# Editing a nanobody against a nucleotidyltransferase domain

The target is a polymerase beta nucleotidyltransferase domain-containing protein from [Limnothrix rosea] IAM M-220, possibly just one domain of it. The binder is a nanobody of 114 residues.

Target sequence: MSLDSTQLYERLATSKDLISDFCRNWQITQLAIFGSVLRNDFRSDSDVDFLIVLSDNTHLSFSEFLDLEEQLSNLVKRDVDIIFVNDLERSENWIRRKHILETATVIYES

Starting nanobody sequence: QVQLVESGGGLVQVGGSLRLSCVVSGSEVFISAMGWYRQAPGKRREMVADIIGRSLADYAGSVKGRFTISRDNAKKTSYLQMNNVKPEDTGVYYCRLLSRETYWGQGTQVTVSS

Folding the sequences together gives this model.
């Protein structure tokens, strides 16, 4: 077991309510974090890694993705790396896929 | 309707460097997984590298430590930086979107000479 909820939101520099508003605005049905933000090697210059599930039939253009990325980055005051779960599931590297999915922490679910 | 255009291939000396680019056009839908593959004469097409998102990269063992995949989403472009090239790196390099439908570029030739 790792970070408690208070420590996690301190690292994210945001609140549960702000995360929820962001997810509803973008039709995100699940938002999870993974990587260094969940570990002791998280630094002041570390990115935050996100896994996103969008609602059925929601697709983003390149410009919409860039807007989403910028808004999320502003919300957590850090650079972000966004991975859609569907794209991860198409990866041939099942070891990497399994590790990410098993270590991710869901922070929003509609 | 989706087009992938590779560029940057050419002749490079053993130990040298080359940077390949792949531009995506004609697609409105963002796809976060891209890859590079290569085919040498008389051999099957093989994976070289893929990237999911901005930084989650994977490499074939033969190129790990020498090649780097990256992407610039604003330019709809994936890059393959090839360093310390070897004769066995000679071949046609293709980029690919890792989506439900398979999309390939026409390829760019890389030739490593001694």
């Amino acid at each position: 077991m790792s970070l408690d909820s208070t420590q996690l939101y301190e690292r994210l520099a945001t609140s549960k309510d702000l995360i929820s508003d962001f997810c509803r605005n973008w039709q995100i049905t699940q938002l999870a974090i993974f990587g260094s933000v969940l570990r002791n090697d998280f630094r002041s210059d570390s990115d935050v890694d996100f896994l996103i599930v969008l609602s059925d039939n929601t697709h983003l253009s390149f410009s919409e993705f860039l807007d989403l990325e910028e808004q999320l980055s502003n919300l957590v005051k850090r650079d972000v790396d966004i991975i859609f779960v569907n794209d991860l599931e198409r990866s041939e590297n099942w070891i990497r896929r399994k590790h990410i999915l098993e270590t991710a922490t869901v922070i929003y679910e509609s | 309707q989706v087009q992938l255009v590779e560029s940057g291939g050419g002749l490079v000396q053993v130990g040298g460097s080359l940077r390949l680019s792949c531009v995506v056009s004609g697609s409105e839908v963002f796809i976060s997984a891209m890859g590079w593959y290569r085919q040498a004469p008389g051999k099957r097409r093989e994976m070289v590298a893929d990237i999911i998102g901005r930084s989650l990269a994977d490499y074939a063992g033969s190129v790990k430590g020498r090649f780097t995949i990256s992407r610039d989403n604003a330019k709809k472009t994936s890059y393959l930086q090839m360093n310390n090239v070897k004769p066995e790196d000679t071949g046609v390099y293709y980029c690919r979107l890792l989506s439900r439908e398979t999309y390939w570029g026409q390829g760019t030739q890389v030739t490593v000479s001694s």

Residues are numbered sequentially along each chain, not by an antibody convention. The target site combines helices, strands and loops. Its hydrophobic residues include Phe62, Phe65, Ile83 and Phe84, and its charged ones include Glu69, Asp81, Asp87, Arg90 and Arg96. Of the nanobody's three binding loops, CDR1 starts against the phenylalanines and Asp87, CDR2 lies along Asp81, Ile83 and Arg96, and CDR3 approaches Arg90.

Every structure and effect reported here comes from computer prediction of the interface, not from measurement. Each variant is made from, and compared with, the best design so far, called the parent sequence.

## Variant 1: Ile52Leu + Asp58Trp

In CDR2, Ile52 rests against target Ile83 and Leu88, while Asp58 touches and hydrogen-bonds to target Asn93. Changing them to leucine and tryptophan is predicted to weaken binding. Leu52 keeps its neighbors and adds target Asp87; Trp58 lies against target Asn93 and Arg96 without the hydrogen bond. Extra packing may not repay that loss, although either edit could be responsible.

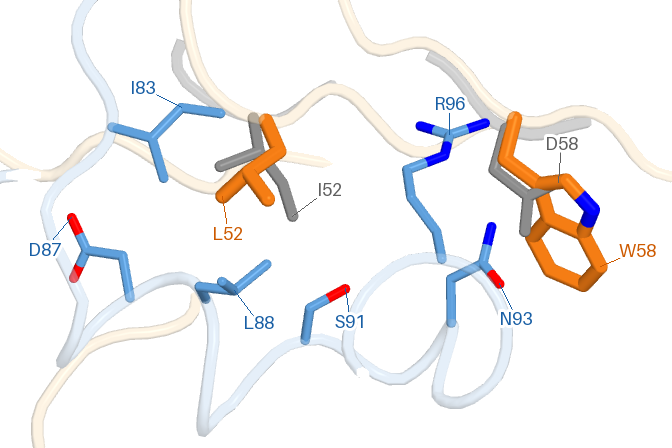
Ile52Leu + Asp58Trp, with old side chains in gray, new ones in orange, and target residues including Ile83, Leu88, Asn93 and Arg96 in blue. In every panel, a dashed line is a polar contact in that particular model; the description keeps to bonds found in a majority of the models.

## Variant 2: Ser27Tyr

Ser27 of CDR1, which only grazes target Phe62, becomes tyrosine. Predicted binding is essentially unchanged, and the edit is not kept. The ring makes just as little contact, suggesting that its added surface goes unused.

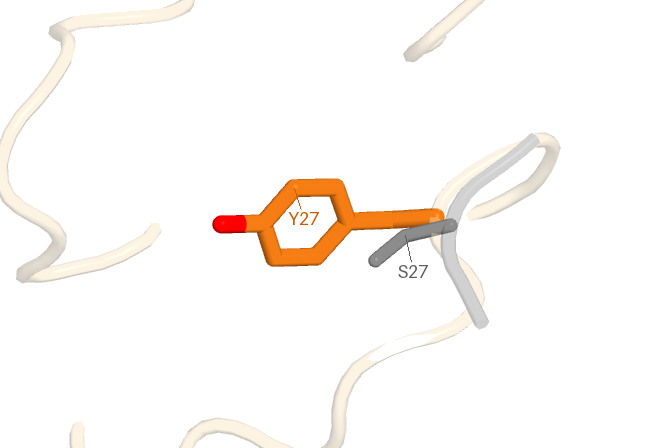
Ser27Tyr, with no target residue near enough to be drawn.

## Variant 3: Gly53Leu + Arg100Val

Leucine replaces CDR2 Gly53, which lightly brushes target Asp81, Ile82 and Ile83, and valine replaces CDR3 Arg100, whose positive charge lies near that of target Arg90. This variant is expected to be a far weaker binder, and no reliable complex emerges. Leucine may lack room beside the target strand, but the two edits are not tested separately.

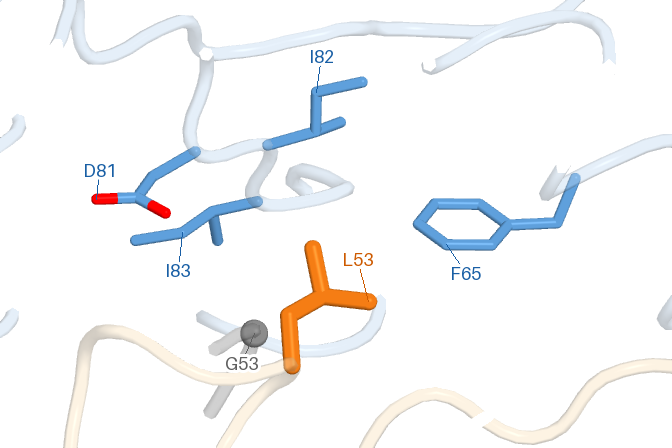
Gly53Leu beside target Phe65, Asp81, Ile82 and Ile83.

## Variant 4: Phe30Tyr

This edit adds a hydroxyl to CDR1 Phe30, whose ring sits among target Phe62, Phe65 and Phe84 and whose backbone hydrogen-bonds to that of target Leu60. The change is predicted to strengthen binding and enters the parent sequence.

Tyrosine preserves all those contacts. Nearby, binder Ser32 gains a hydrogen bond to the backbone of target Phe84 and packing against Asp87, while binder Ile52 leaves target Leu88. The benefit may come from a small resettling of the loop.

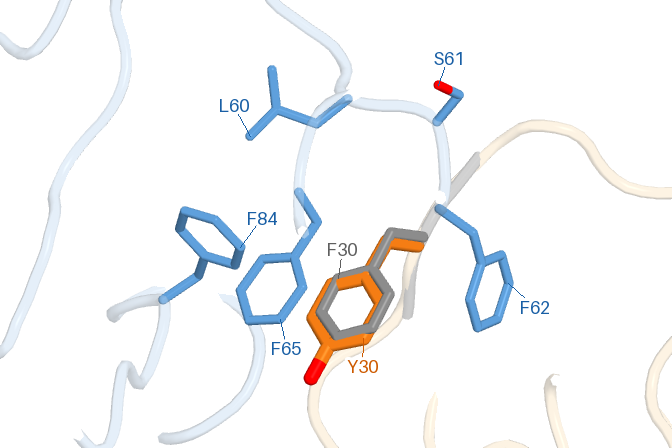
Phe30Tyr among target Leu60, Phe62, Phe65 and Phe84.

## Variant 5: Arg54His + Asp58Thr

CDR2 Arg54 forms a salt bridge with target Glu69, hydrogen-bonds to the backbone of target Val80 and contacts Asp81. Binder Asp58 hydrogen-bonds to target Asn93. Substituting histidine and threonine is computed to be unfavorable. His54 still contacts Asp81, but loses Val80 and offers Glu69 only a hydrogen bond; Thr58 bonds to target Asn93 and Arg96. The missing charge pair is a plausible cause, though the threonine may contribute.

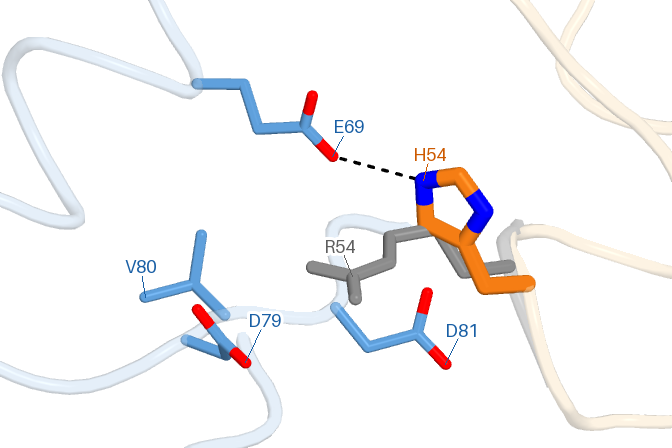
Arg54His with target Glu69, Val80 and Asp81.

## Variant 6: Ser32Tyr

Ser32 of CDR1 nestles against target Asp87, hydrogen-bonding to it and to the backbone of target Phe84. Tyrosine here is predicted to weaken binding greatly. The nanobody can no longer be placed with confidence, probably because a large ring does not fit the space serine occupies.

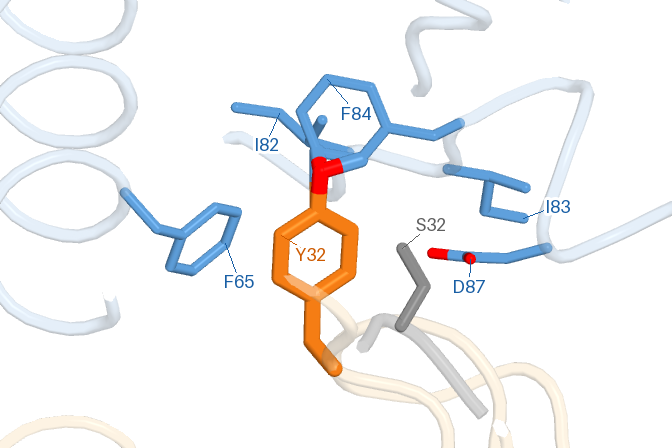
Ser32Tyr with target Phe65, Ile82, Phe84 and Asp87.

## Variant 7: Ser32Asn + Arg54Leu

Binder Ser32, bonded to target Phe84 and Asp87, becomes asparagine, and binder Arg54, the partner of target Glu69, becomes leucine. The combination is computed to be highly unfavorable. Asn32 lies against Phe84 and Asp87, but only its backbone still hydrogen-bonds. Leu54 retains just a backbone bond to target Asp81, and binder Tyr37 loses its bond to target Glu92. Removing the salt bridge is likely costly, but this pair cannot apportion the damage.

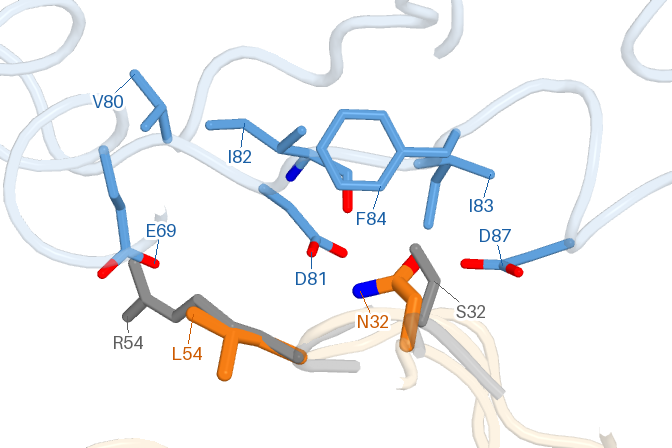
Ser32Asn + Arg54Leu with target Glu69, Asp81, Phe84 and Asp87.

## Variant 8: Ile31Asn

Asparagine replaces CDR1 Ile31, which has only glancing contact with target Asp87. The edit is computed to be neutral, so the parent sequence stands. Asn31 is equally peripheral, which may explain why polarity matters little here.

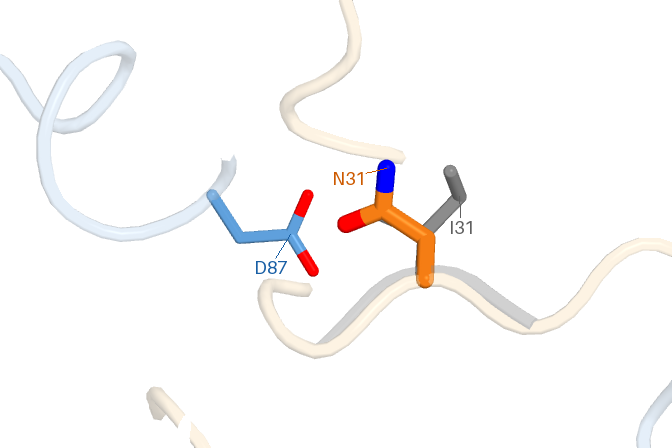
Ile31Asn near target Asp87.

## Variant 9: Ser32Ile

Binder Ser32, with its hydrogen bonds to target Phe84 and Asp87, is changed to isoleucine. A much weaker binder is expected, and the prediction finds no convincing arrangement. Isoleucine branches close to the backbone and has no polar side-chain group, so it may both crowd the site and leave hydrogen-bond partners unsatisfied.

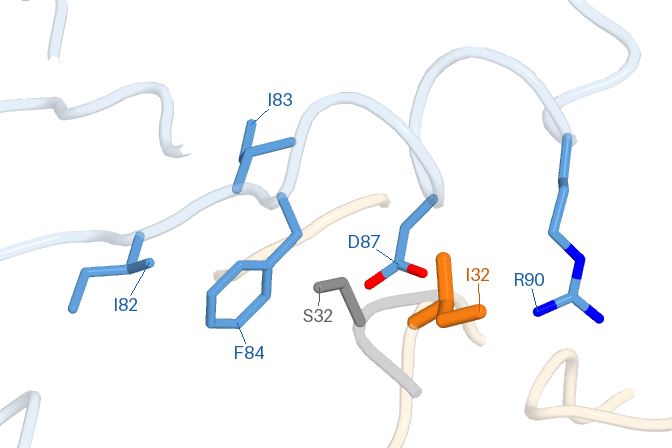
Ser32Ile with target Ile82, Phe84, Asp87 and Arg90.

## Variant 10: Tyr30Arg

Arginine takes the place of binder Tyr30 amid target Phe62, Phe65 and Phe84. This is predicted to weaken binding sharply, leaving no dependable model of the complex. A flexible, charged chain is presumably a poor substitute for a ring in this hydrophobic cluster.

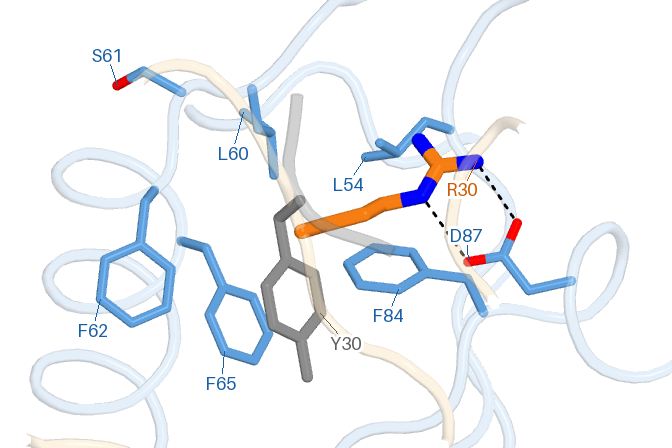
Tyr30Arg with target Leu60, Phe62, Phe65, Phe84 and Asp87.

## Variant 11: Ser55Lys + Arg100Gly

CDR2 Ser55, which hydrogen-bonds to target Asp81, becomes lysine. CDR3 Arg100, close to the similarly charged target Arg90, becomes glycine. Together the edits are computed to be favorable, and both are carried forward.

Lys55 trades the Asp81 bonds for a salt bridge with target Asp47, and the Gly100 backbone hydrogen-bonds to target Asn86, Asp87 and Arg90. CDR1 also shifts: Ser27 and Val29 replace Glu28 as backbone partners of target Phe62, while Tyr30 leaves Phe62 and exchanges its backbone bond to target Leu60 for packing. The new charge pair, relief of repulsion, or both could explain the gain.

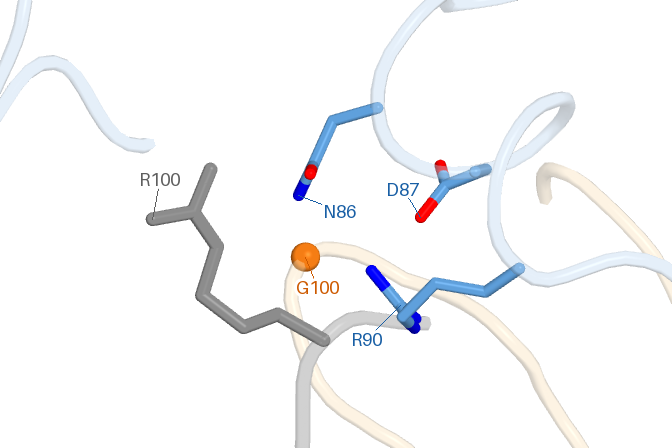
Arg100Gly, with the old binder laid onto the new pose, beside target Asn86, Asp87 and Arg90.

## Variant 12: Gly100Leu

Leucine replaces binder Gly100, whose backbone bonds to target Asn86, Asp87 and Arg90. Binding is expected to stay about the same, and glycine is retained. Leu100 makes no lasting target contact, and CDR1 rearranges around target Phe62. The glycine's bonds therefore seem dispensable, or else the CDR1 changes compensate.

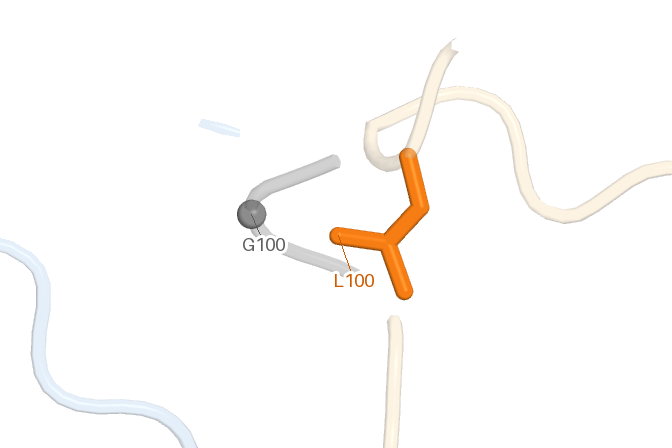
Gly100Leu, with the old binder laid onto the new pose and no target residue close enough to draw.

## Variant 13: Ser32Leu

In the current parent sequence, Ser32 touches and hydrogen-bonds to target Asp87. Leucine in its place is computed to be strongly unfavorable, with no trustworthy placement of the nanobody. As with tyrosine and isoleucine, hydrophobic bulk appears ill suited to this partly polar spot.

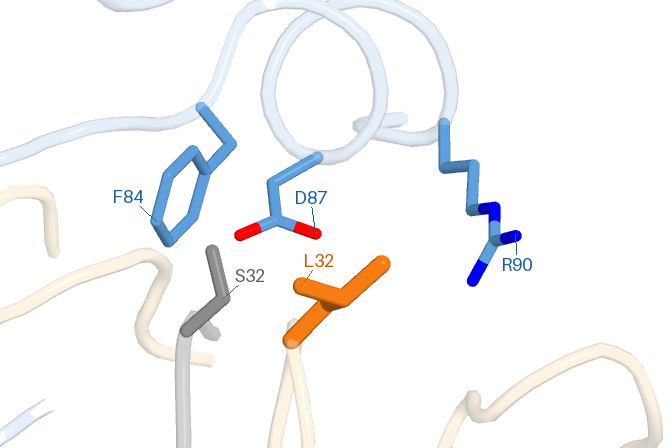
Ser32Leu with target Phe84, Asp87 and Arg90.

## Variant 14: Val29Ile + Tyr30Ile

Two CDR1 residues become isoleucine. Val29 pairs its backbone with that of target Phe62, while Tyr30 contacts target Leu60, Phe65 and Phe84 and now hydrogen-bonds to target Asp87. The result is expected to be a far weaker binder, and its bound structure is uncertain. Loss of the ring is a reasonable suspect, but the edit at position 29 may also matter.

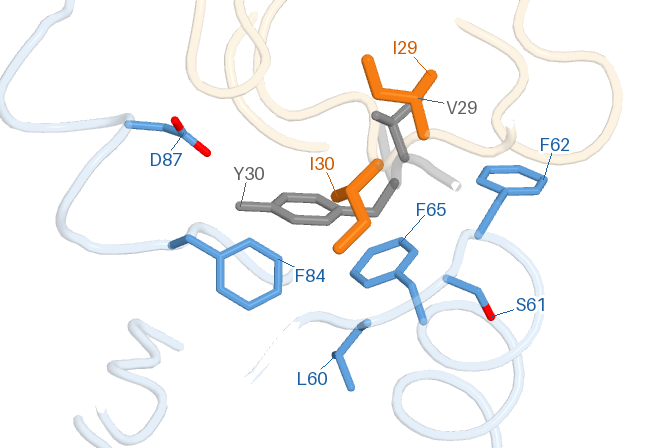
Val29Ile + Tyr30Ile with target Leu60, Phe62, Phe65 and Phe84.

## Variant 15: Tyr30His

Histidine replaces binder Tyr30 against target Leu60, Phe65, Phe84 and Asp87. The edit is predicted to weaken binding. His30 keeps both phenylalanine contacts and a hydrogen bond to Asp87, but meets Leu60 through a backbone bond instead of packing. Its smaller, more polar ring probably covers the hydrophobic patch less well.

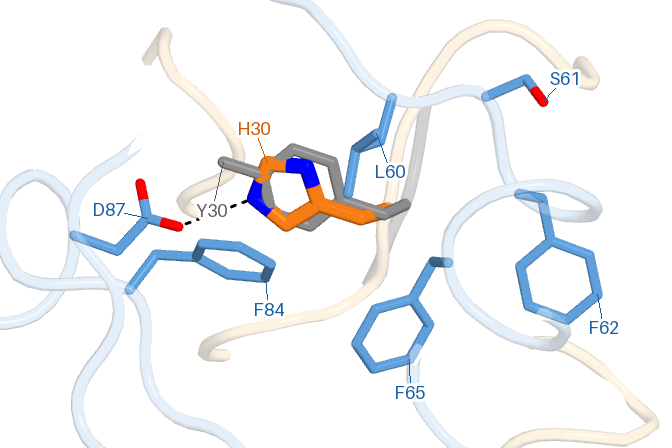
Tyr30His with target Leu60, Phe65, Phe84 and Asp87.

## Variant 16: Ser32Asn

Binder Ser32, still bonded to target Asp87, becomes asparagine, this time as a single edit. The variant is expected to be a stronger binder and becomes the parent sequence.

Asn32 gives up Asp87 to hydrogen-bond with the backbone of target Ile82 and lean on target Phe65. Binder Tyr30 regains its backbone bond to target Leu60 and packs against Asp87, and framework Met47 meets target Glu92. A compact amide apparently reaches a new partner without crowding the site. This casts suspicion on Arg54Leu in variant 7, although the parent sequences differ.

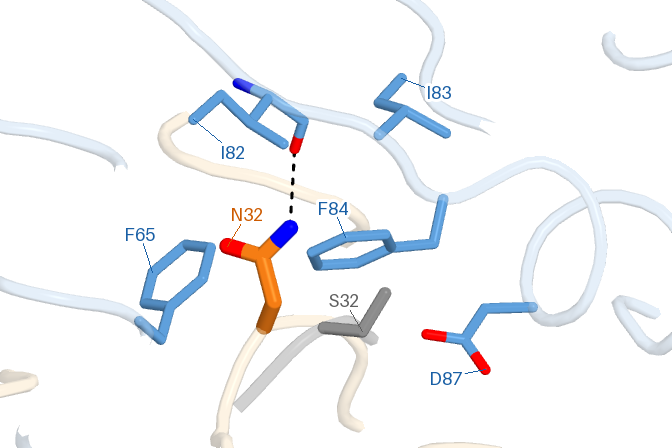
Ser32Asn with target Phe65, Ile82, Phe84 and Asp87.

## Variant 17: Asp50Gln

Glutamine replaces CDR2 Asp50, which forms a salt bridge with target Arg96. Little change in binding is predicted, and the edit is not adopted. Gln50 hydrogen-bonds to target Ser91 and the backbone of target Glu92. Binder Asp58 takes over the bridge to target Arg96, and the binder's own Arg96 pairs with target Glu92, which may offset the loss.

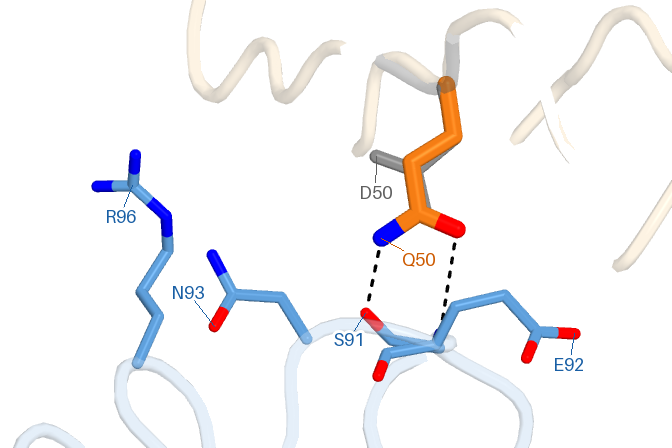
Asp50Gln with target Ser91, Glu92, Asn93 and Arg96.

## Variant 18: Val29Gln

Binder Val29, whose backbone bonds to that of target Phe62, becomes glutamine. The edit is predicted to weaken binding severely. Gln29 instead touches and hydrogen-bonds to target His59. Binder Ser27 also loses its bond to Phe62, and binder Tyr30 loses its packing with target Leu60 and its bond to Asp87. Despite some new packing elsewhere, the longer polar side chain seems to draw CDR1 out of a favorable alignment.

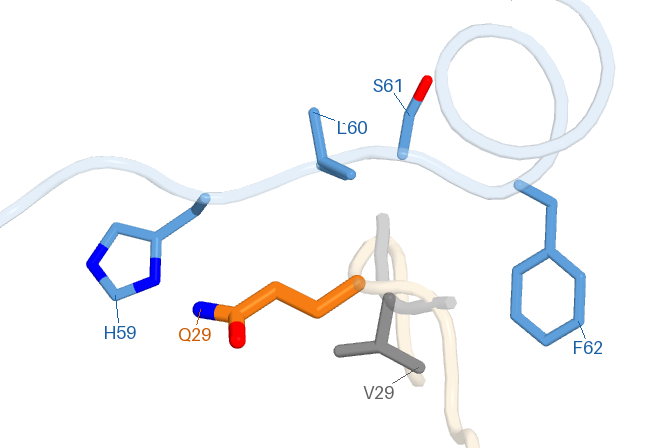
Val29Gln with target His59, Leu60, Ser61 and Phe62.

## Phe30Tyr + Ser32Asn + Ser55Lys + Arg100Gly

The best design is variant 16, which carries these four edits. Its interface is modelled with confidence, and it is expected to be a far stronger binder than the starting nanobody.

Final sequence: QVQLVESGGGLVQVGGSLRLSCVVSGSEVYINAMGWYRQAPGKRREMVADIIGRKLADYAGSVKGRFTISRDNAKKTSYLQMNNVKPEDTGVYYCRLLSGETYWGQGTQVTVSS

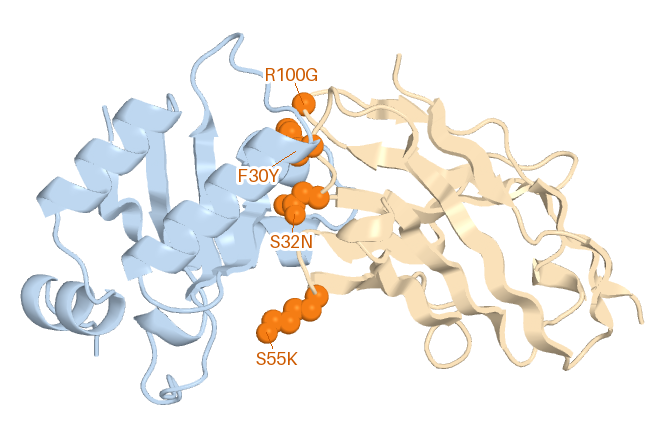
The whole final complex, with the target pale blue, the binder pale orange and the side chains that differ from the start as orange spheres.

The predictions favor a CDR1 fitted closely to the target's phenylalanine cluster. Binder position 30 does best with a large aromatic ring, tyrosine ahead of phenylalanine or histidine, and poorly with arginine. Position 32 calls for a compact hydrogen-bonding residue, asparagine or serine, and not tyrosine, isoleucine or leucine. Valine is preferred to glutamine at position 29, apparently to preserve backbone pairing with target Phe62. Positions 27 and 31 tolerate the edits tried.

In CDR2 the evidence comes mostly from paired edits and is less certain. The favored design keeps Ile52 against target Ile83, leaves Gly53 without a side chain, and presents Arg54 and Lys55 to target Glu69 and Asp47. It also keeps binder Asp58 beside target Asn93 and offers target Arg96 an acidic partner, which need not be at position 50. In CDR3, glycine and leucine serve about equally at position 100, where a positive charge facing target Arg90 is probably best avoided.